Designing a minibinder against an archaeal DUF192 protein

A lone tryptophan sits on a helix at one end of this binding site, in an archaeal DUF192 domain-containing protein. Around and beyond it lie phenylalanines, some in the helix and others in loops, interspersed with charged residues. The binder is a 64-residue miniprotein that meets this surface with two helices.

Target sequence: MKITKNNKLIADKVCDCKSWKSFFGLRFRAGFKPFNAFLIHMLPDSVLDSFFVHFNFTAVWLTAQGKVLKVEKCTPNHFYAQVKSQNLVLELPANNKAGIKIGDTLFFQTAK

Starting binder sequence: SREQLENLLKRMQKQEKENTKELKKLEEKYEKEGSEEIKEEIEELKYKLRENKKAIEILKEILS

Predicted complex (target, then binder):
């Protein structure tokens, strides 16, 4: 899976976390490798947390349409409040240079 | 907060039950199809289940 903003590549090795992978996300991992982003499917009333994640990351809350609602720098062992209209959370390396801002629209593409 | 940790514990316990069922489904699928992709998914899920069980015990100790 690839993610773009204004036709600029944000990530090209995205883990689309569905099924049982949605709960685990970054938990119990040494890092993002072999992926460079994780896409978490979030219920509207779900709370993102970083428990059992052992490294910093950037979280981007999105609508189902890919509109950016919130951007947060996350550290281990915290809870992060839900955001109205949340549907997805994109998790990026802490050192990402994507420059994602509230109001941006991200596009998701399945690799052939 | 303690309430948020209690909710996380409940979610992890629920996830343990659901993932145990999913593992059985994947093992049955592997027996029929034998694909390396299914085998890799099984090994990843086994690892996550082991870590999830350890995490449950850690949360119980924190909340005790």
């Amino acid at each position: 899976m690839k993610i773009t903003k204004n036709n600029k590549l944000i990530a090209d090795k995205v883990c689309d976390c569905k099924s049982w992978k949605s709960f685990f996300g970054l938990r119990f991992r040494a890092g993002f490798k072999p992926f460079n982003a994780f896409l978490i499917h979030m219920l509207p009333d779900s709370v993102l947390d970083s428990f059992f994640v052992h490294f910093n990351f950037t979280a981007v809350w999105l609508t189902a349409q890919g509109k950016v609602l919130k951007v947060e720098k996350c550290t281990p062992n915290h809870f992060y409040a839900q955001v109205k209209s949340q549907n997805l959370v994109l998790e990026l390396p802490a050192n990402n240079k994507a420059g994602i801002k509230i109001g941006d629209t991200l596009f998701f593409q399945t690799a052939k | 907060s303690r309430e948020q940790l209690e909710n996380l514990l409940k979610r992890m316990q629920k996830q343990e039950k659901e993932n145990t069922k999913e593992l059985k489904k994947l093992e049955e699928k592997y027996e029929k199809e034998g694909s390396e992709e299914i085998k890799e998914e099984i090994e990843e899920l086994k690892y996550k289940l082991r870590e999830n069980k350890k995490a449950i015990e850690i949360l119980k100790e924190i909340l005790s």

All structures and binding effects described here come from computation, not measurement. Each variant is compared with the parent, the best design up to that point.

The variant Q15I+K48Q leaves predicted affinity about the same. On the binder's first helix, Ile15 keeps glutamine's contact with target Phe23 and also reaches Phe24. On the second, Lys48 lies against target Phe24 and Phe28 and hydrogen-bonds to the Arg27 backbone, but puts its positive charge near Arg29. Gln48 retains only Phe24, while binder Glu44 gains a salt bridge to Arg29. Gains and losses may cancel, and the parent stays.

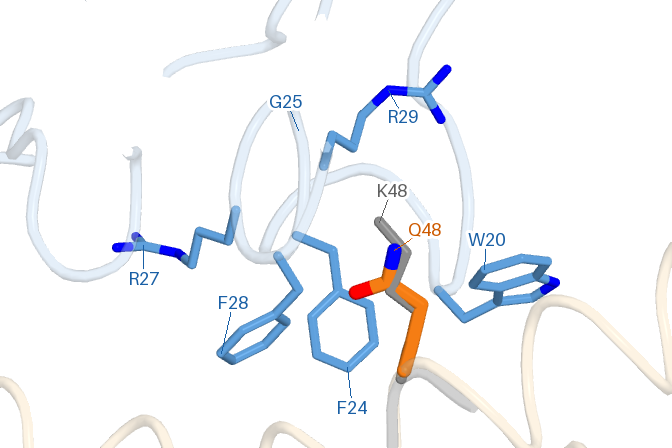
K48Q near target Phe24, Arg27, Phe28 and Arg29, with the old side chain gray, the new one orange and target residues blue. Each close-up shows one of several predicted models, with close polar atoms joined by dashes; some don't hold up in repeat predictions, and the text doesn't count them.

L8W+Q15R is predicted to destabilize the complex severely. In the parent, Leu8 fits against target Asp49, Phe51 and Phe79, and Gln15 rests on Phe23. The variant cannot be placed reliably, so its contacts are unknown. A bulky indole at 8 or a charge at 15 could each be responsible, and both are discarded.

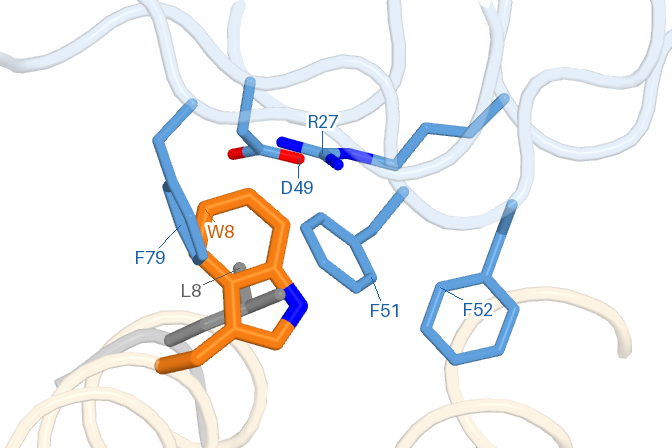
L8W laid onto the parent's pose, near target Asp49, Phe51 and Phe79.

With L8F+A55S, predicted affinity falls sharply. Phe8 keeps leucine's partners and adds target Phe23, Arg27 and Phe52. On the second helix, Ala55 touches target Phe28 and Phe52, whereas Ser55 touches only Phe52, and binder Tyr47 also stops packing against Phe28. Wider contact need not mean better fit: the ring may crowd its neighbors, or the hydroxyl may suit an oily patch poorly.

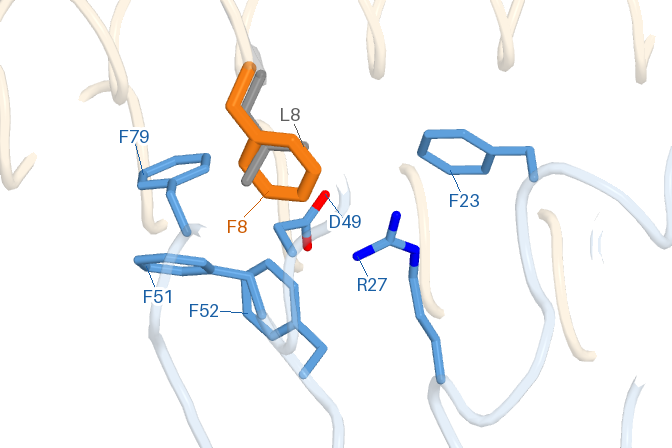
L8F among target Phe23, Arg27, Asp49, Phe51, Phe52 and Phe79.

Q15M+K48N is predicted to bind more tightly. Met15 meets target Phe23 as glutamine does, but with a flexible, nonpolar side chain suited to an aromatic face. Asn48 keeps Phe24, gives up Phe28 and the backbone hydrogen bond, and removes the positive charge near Arg29. Since Gln48 also removes that charge without a net gain in its variant, charge relief is probably not the whole explanation. This pair enters the parent.

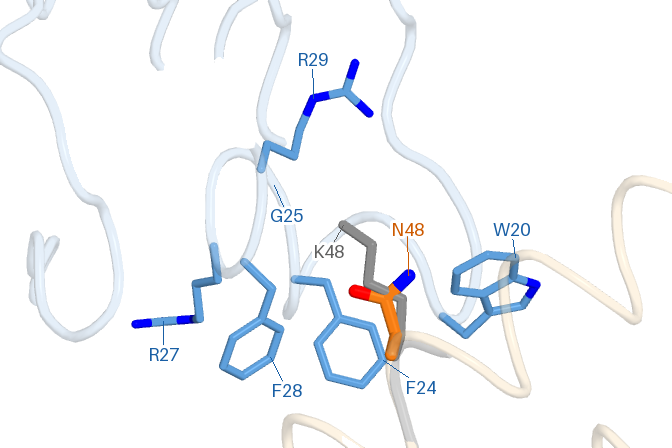
K48N beside target Phe24, Arg27, Phe28 and Arg29.

Predicted affinity increases with M12F+E41D. Met12 contacts target Phe23 and Phe52, and Phe12 extends this to Arg27 and Phe28, plausibly because a flat ring nests well among other rings. On the second helix, Asp41 stays against target Trp20 but trades glutamate's hydrogen bond to it for a salt bridge with target Lys21. Either change could supply the gain, and both are carried forward.

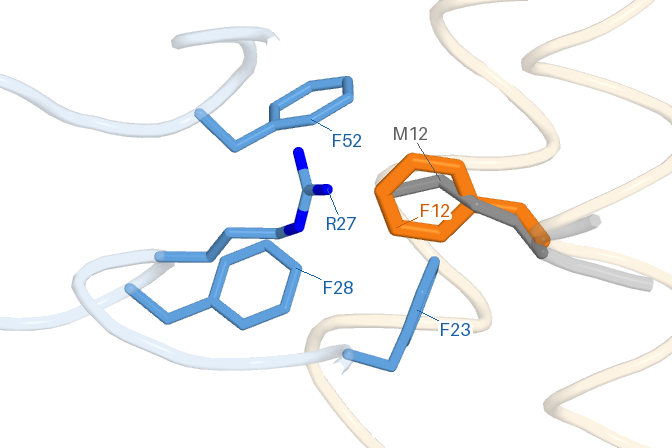
M12F among target Phe23, Arg27, Phe28 and Phe52.

L8F+M15F+E22I comes out far behind in the prediction. Phe8 adds target Arg27 and Asp49 to leucine's current partners, Phe51 and Phe79. Phe15 finds only Phe23, as methionine does, and Ile22 merely grazes Ser19 and Trp20, where glutamate rests against Trp20. Every variant with a ring at 8 has fared badly, which suggests limited room, though none tests that replacement alone.

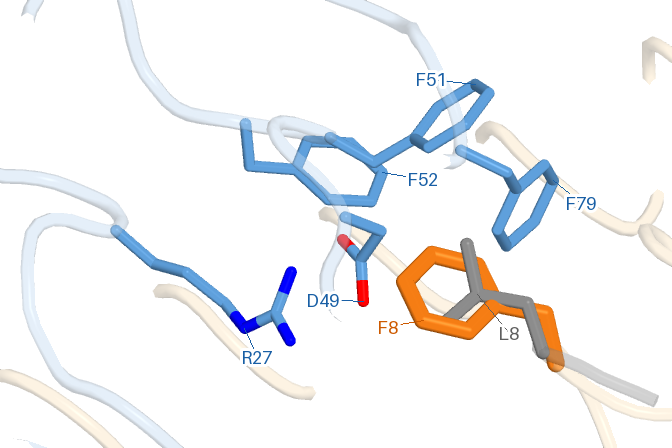
L8F with target Arg27, Asp49, Phe51, Phe52 and Phe79.

For F12H+N19F+L59Y, predicted affinity hardly moves. The smaller, more polar His12 keeps target Phe23 and Arg27 but loses Phe28 and Phe52. Meanwhile Phe19 covers Ser19, Trp20, Phe23 and Phe24, in place of an asparagine that only brushes the target, and Tyr59 adds Phe51 to leucine's contact with Phe52. New packing at these positions may offset the loss at 12. The parent is retained.

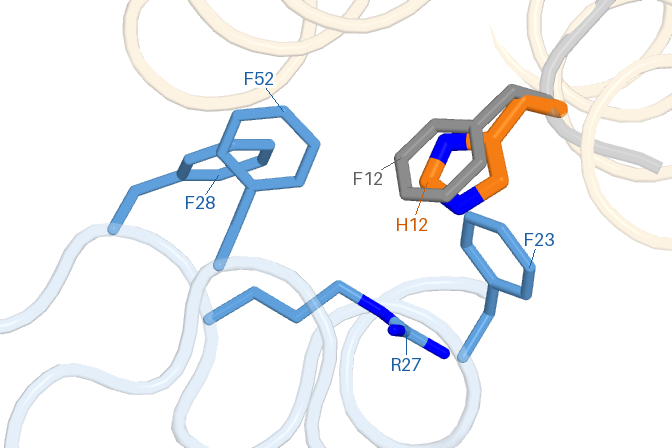
F12H near target Phe23, Arg27, Phe28 and Phe52.

F12W+D41R+A55K is predicted to bind much more weakly, and in a different pose. Trp12 shifts toward target Asp49, Phe51 and Phe79, keeping only Phe52 of its former partners. Arg41 loses both Trp20 and the salt bridge to target Lys21, as one might expect from a charge reversal. Lys55 leaves Phe28 and Phe52 for Phe79, the Val47 backbone and a salt bridge with Asp49, close to the like charge of Arg27. The original arrangement apparently cannot accommodate these larger side chains together.

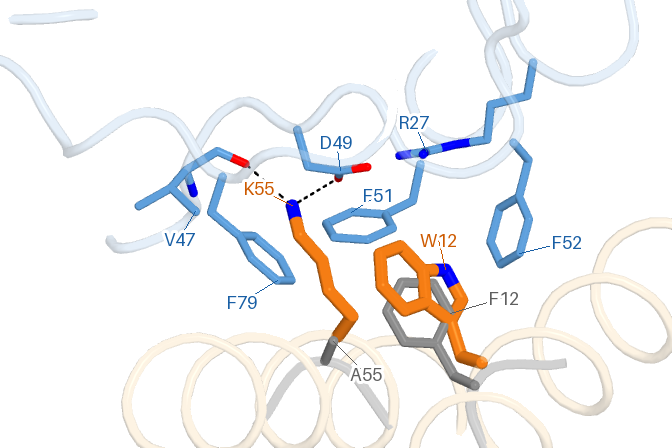
F12W and A55K near target Val47, Asp49, Phe51 and Phe79, with the parent laid onto the new pose.

L5I+K21A makes no appreciable difference to predicted binding. Near the start of the first helix, Leu5 touches target Phe51 and Phe79, while its branched isomer Ile5 here touches only Phe79. Binder position 21 has no lasting contact as either lysine or alanine. Both replacements seem tolerated, but neither is adopted.

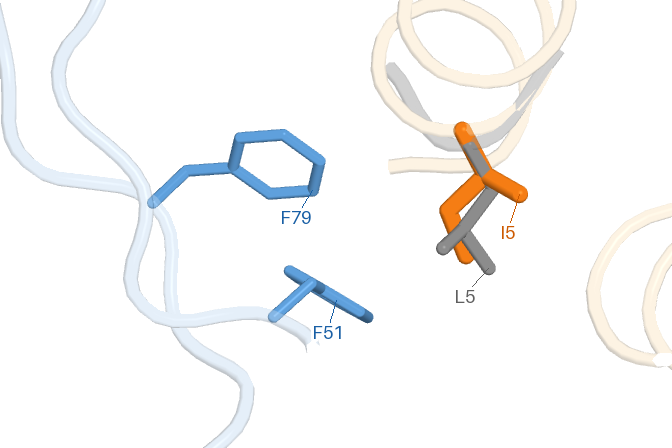
L5I beside target Phe51 and Phe79.

Predicted affinity decreases greatly with Q4W+E51F. Trp4 adds target Val47 and Ala81 to glutamine's contact with Phe79, and binder Phe51 meets target Phe28 just as glutamate does. At the other end of the site, binder Glu22 and Asp41 lose their packing against Trp20. The new rings may tilt the binder, buying local contact at a distant cost.

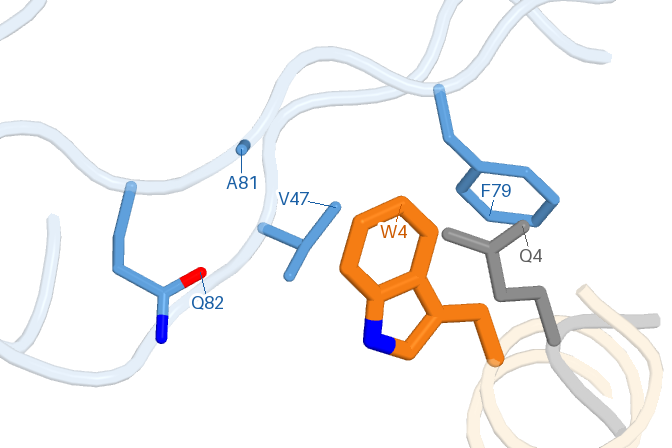
Q4W near target Val47, Phe79, Ala81 and Gln82.

F12A+N48S is predicted to destabilize the complex strongly. Of the target residues around Phe12, alanine reaches only Phe23, abandoning Arg27, Phe28 and Phe52. Ser48 keeps asparagine's contact with Phe24 and adds Trp20, but the salt bridge from binder Asp41 to target Lys21 disappears. A methyl group probably leaves a gap where the ring sits, although the serine may share the blame.

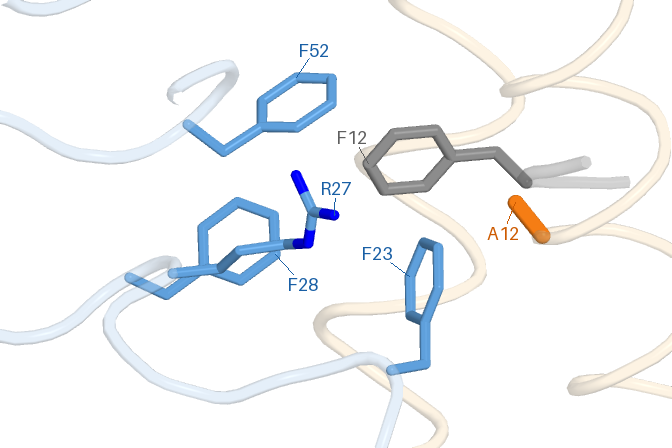
F12A with target Phe23, Arg27, Phe28 and Phe52.

Y47F+A55F lands far behind the parent in the prediction, with no dependable placement on the target. The parent's Tyr47 lies against target Phe28 and hydrogen-bonds to its backbone, while Ala55 fits against Phe28 and Phe52. Phenylalanine lacks tyrosine's hydroxyl and needs far more space than alanine, so a lost hydrogen bond and crowding are both plausible causes.

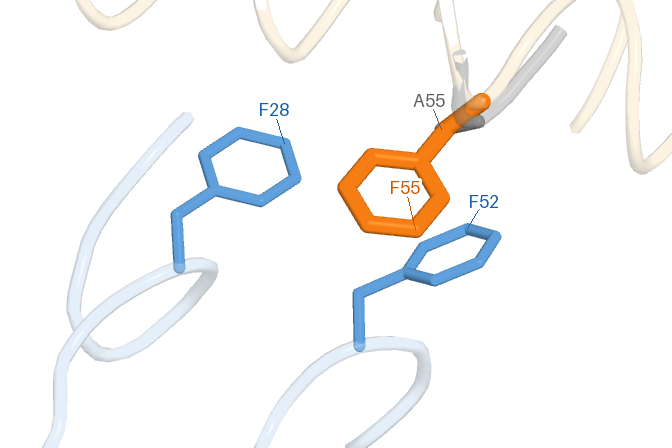
A55F with target Phe28 and Phe52.

With L5G+E22P, predicted affinity falls. Gly5 loses leucine's contact with target Phe51 and only skims Phe79, and Pro22 gives up glutamate's contact with Trp20. Glycine and proline also tend to weaken helices, so the first helix may suffer along with its contacts.

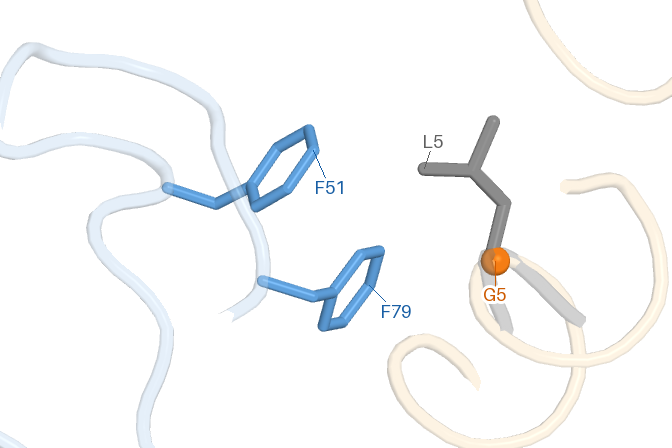
L5G beside target Phe51 and Phe79.

M15Q+N48H is predicted to bind far more weakly. Gln15 touches target Phe24 as well as methionine's partner Phe23, and His48 touches Trp20 as well as asparagine's partner Phe24. These contacts do not explain the loss. Returning a polar amide to the aromatic surface may be costly, as may fitting a ring at 48.

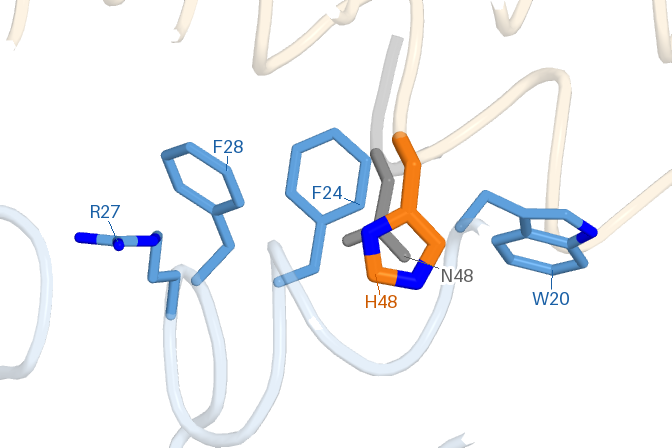
N48H near target Trp20, Phe24, Arg27 and Phe28.

R11V+L45Y brings a large decrease in predicted affinity. Val11 keeps arginine's contact with target Phe23 and avoids the like charge of Arg27, but forfeits the salt bridge to Asp49. Tyr45 lies against Trp20 as leucine does and adds a hydrogen bond, yet binder Glu22 and Asp41 no longer pack against that tryptophan. The lost charge pair and disturbed packing may outweigh the gains.

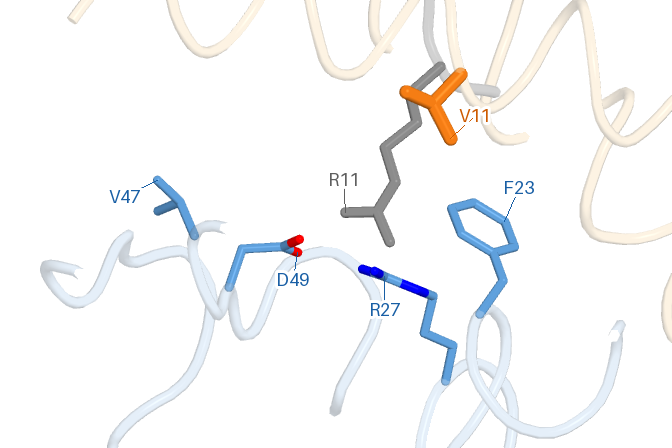
R11V near target Phe23, Arg27, Val47 and Asp49.

L5I+N19G+E36Q is predicted to stabilize the complex. Here Ile5 keeps both of leucine's partners, target Phe51 and Phe79. Gly19 gives up asparagine's faint contact with Trp20 and Phe24, and nearby binder Met15 now reaches both. Position 36 stays clear of the target before and after. Perhaps glycine makes room for methionine, but the separate contributions are unresolved. All three replacements are kept.

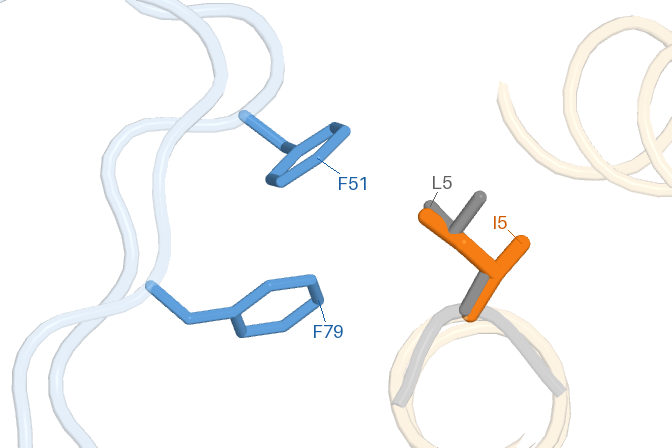
L5I with target Phe51 and Phe79.

This variant is the best overall. It differs from the start by L5I+M12F+Q15M+N19G+E36Q+E41D+K48N, has a confidently modelled interface, and is predicted to bind much more tightly.

Final binder sequence: SREQIENLLKRFQKMEKEGTKELKKLEEKYEKEGSQEIKEDIEELKYNLRENKKAIEILKEILS

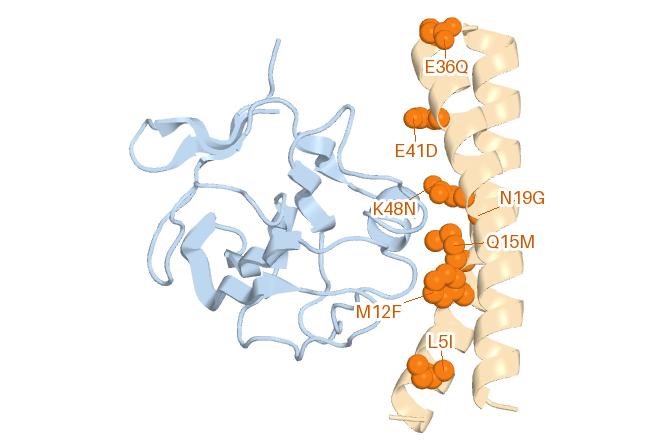
The final complex, with the target pale blue, the binder pale orange and side chains that differ from the start as orange spheres.

For this target, the predictions favor nonpolar side chains sized to its aromatic surface, with the caution that replacements were always tested in groups. On the first helix, that means leucine or isoleucine at 5 and leucine at 8 against target Phe51 and Phe79, phenylalanine at 12 against Phe23 and Phe52, and methionine at 15 against Trp20, Phe23 and Phe24. On the second, it means Leu45 against Trp20, a compact asparagine at 48 against Phe24, and a small Ala55 against Phe28 and Phe52, with Ile58 and Leu59 also covering Phe52.

The favored designs also keep polar anchors: binder Arg11 pairs with target Asp49, Asp41 with target Lys21, and Tyr47 with the Phe28 backbone. The predictions argue against removing these anchors, putting rings at 8, enlarging 55, using alanine or tryptophan at 12, or loosening the packing around target Trp20.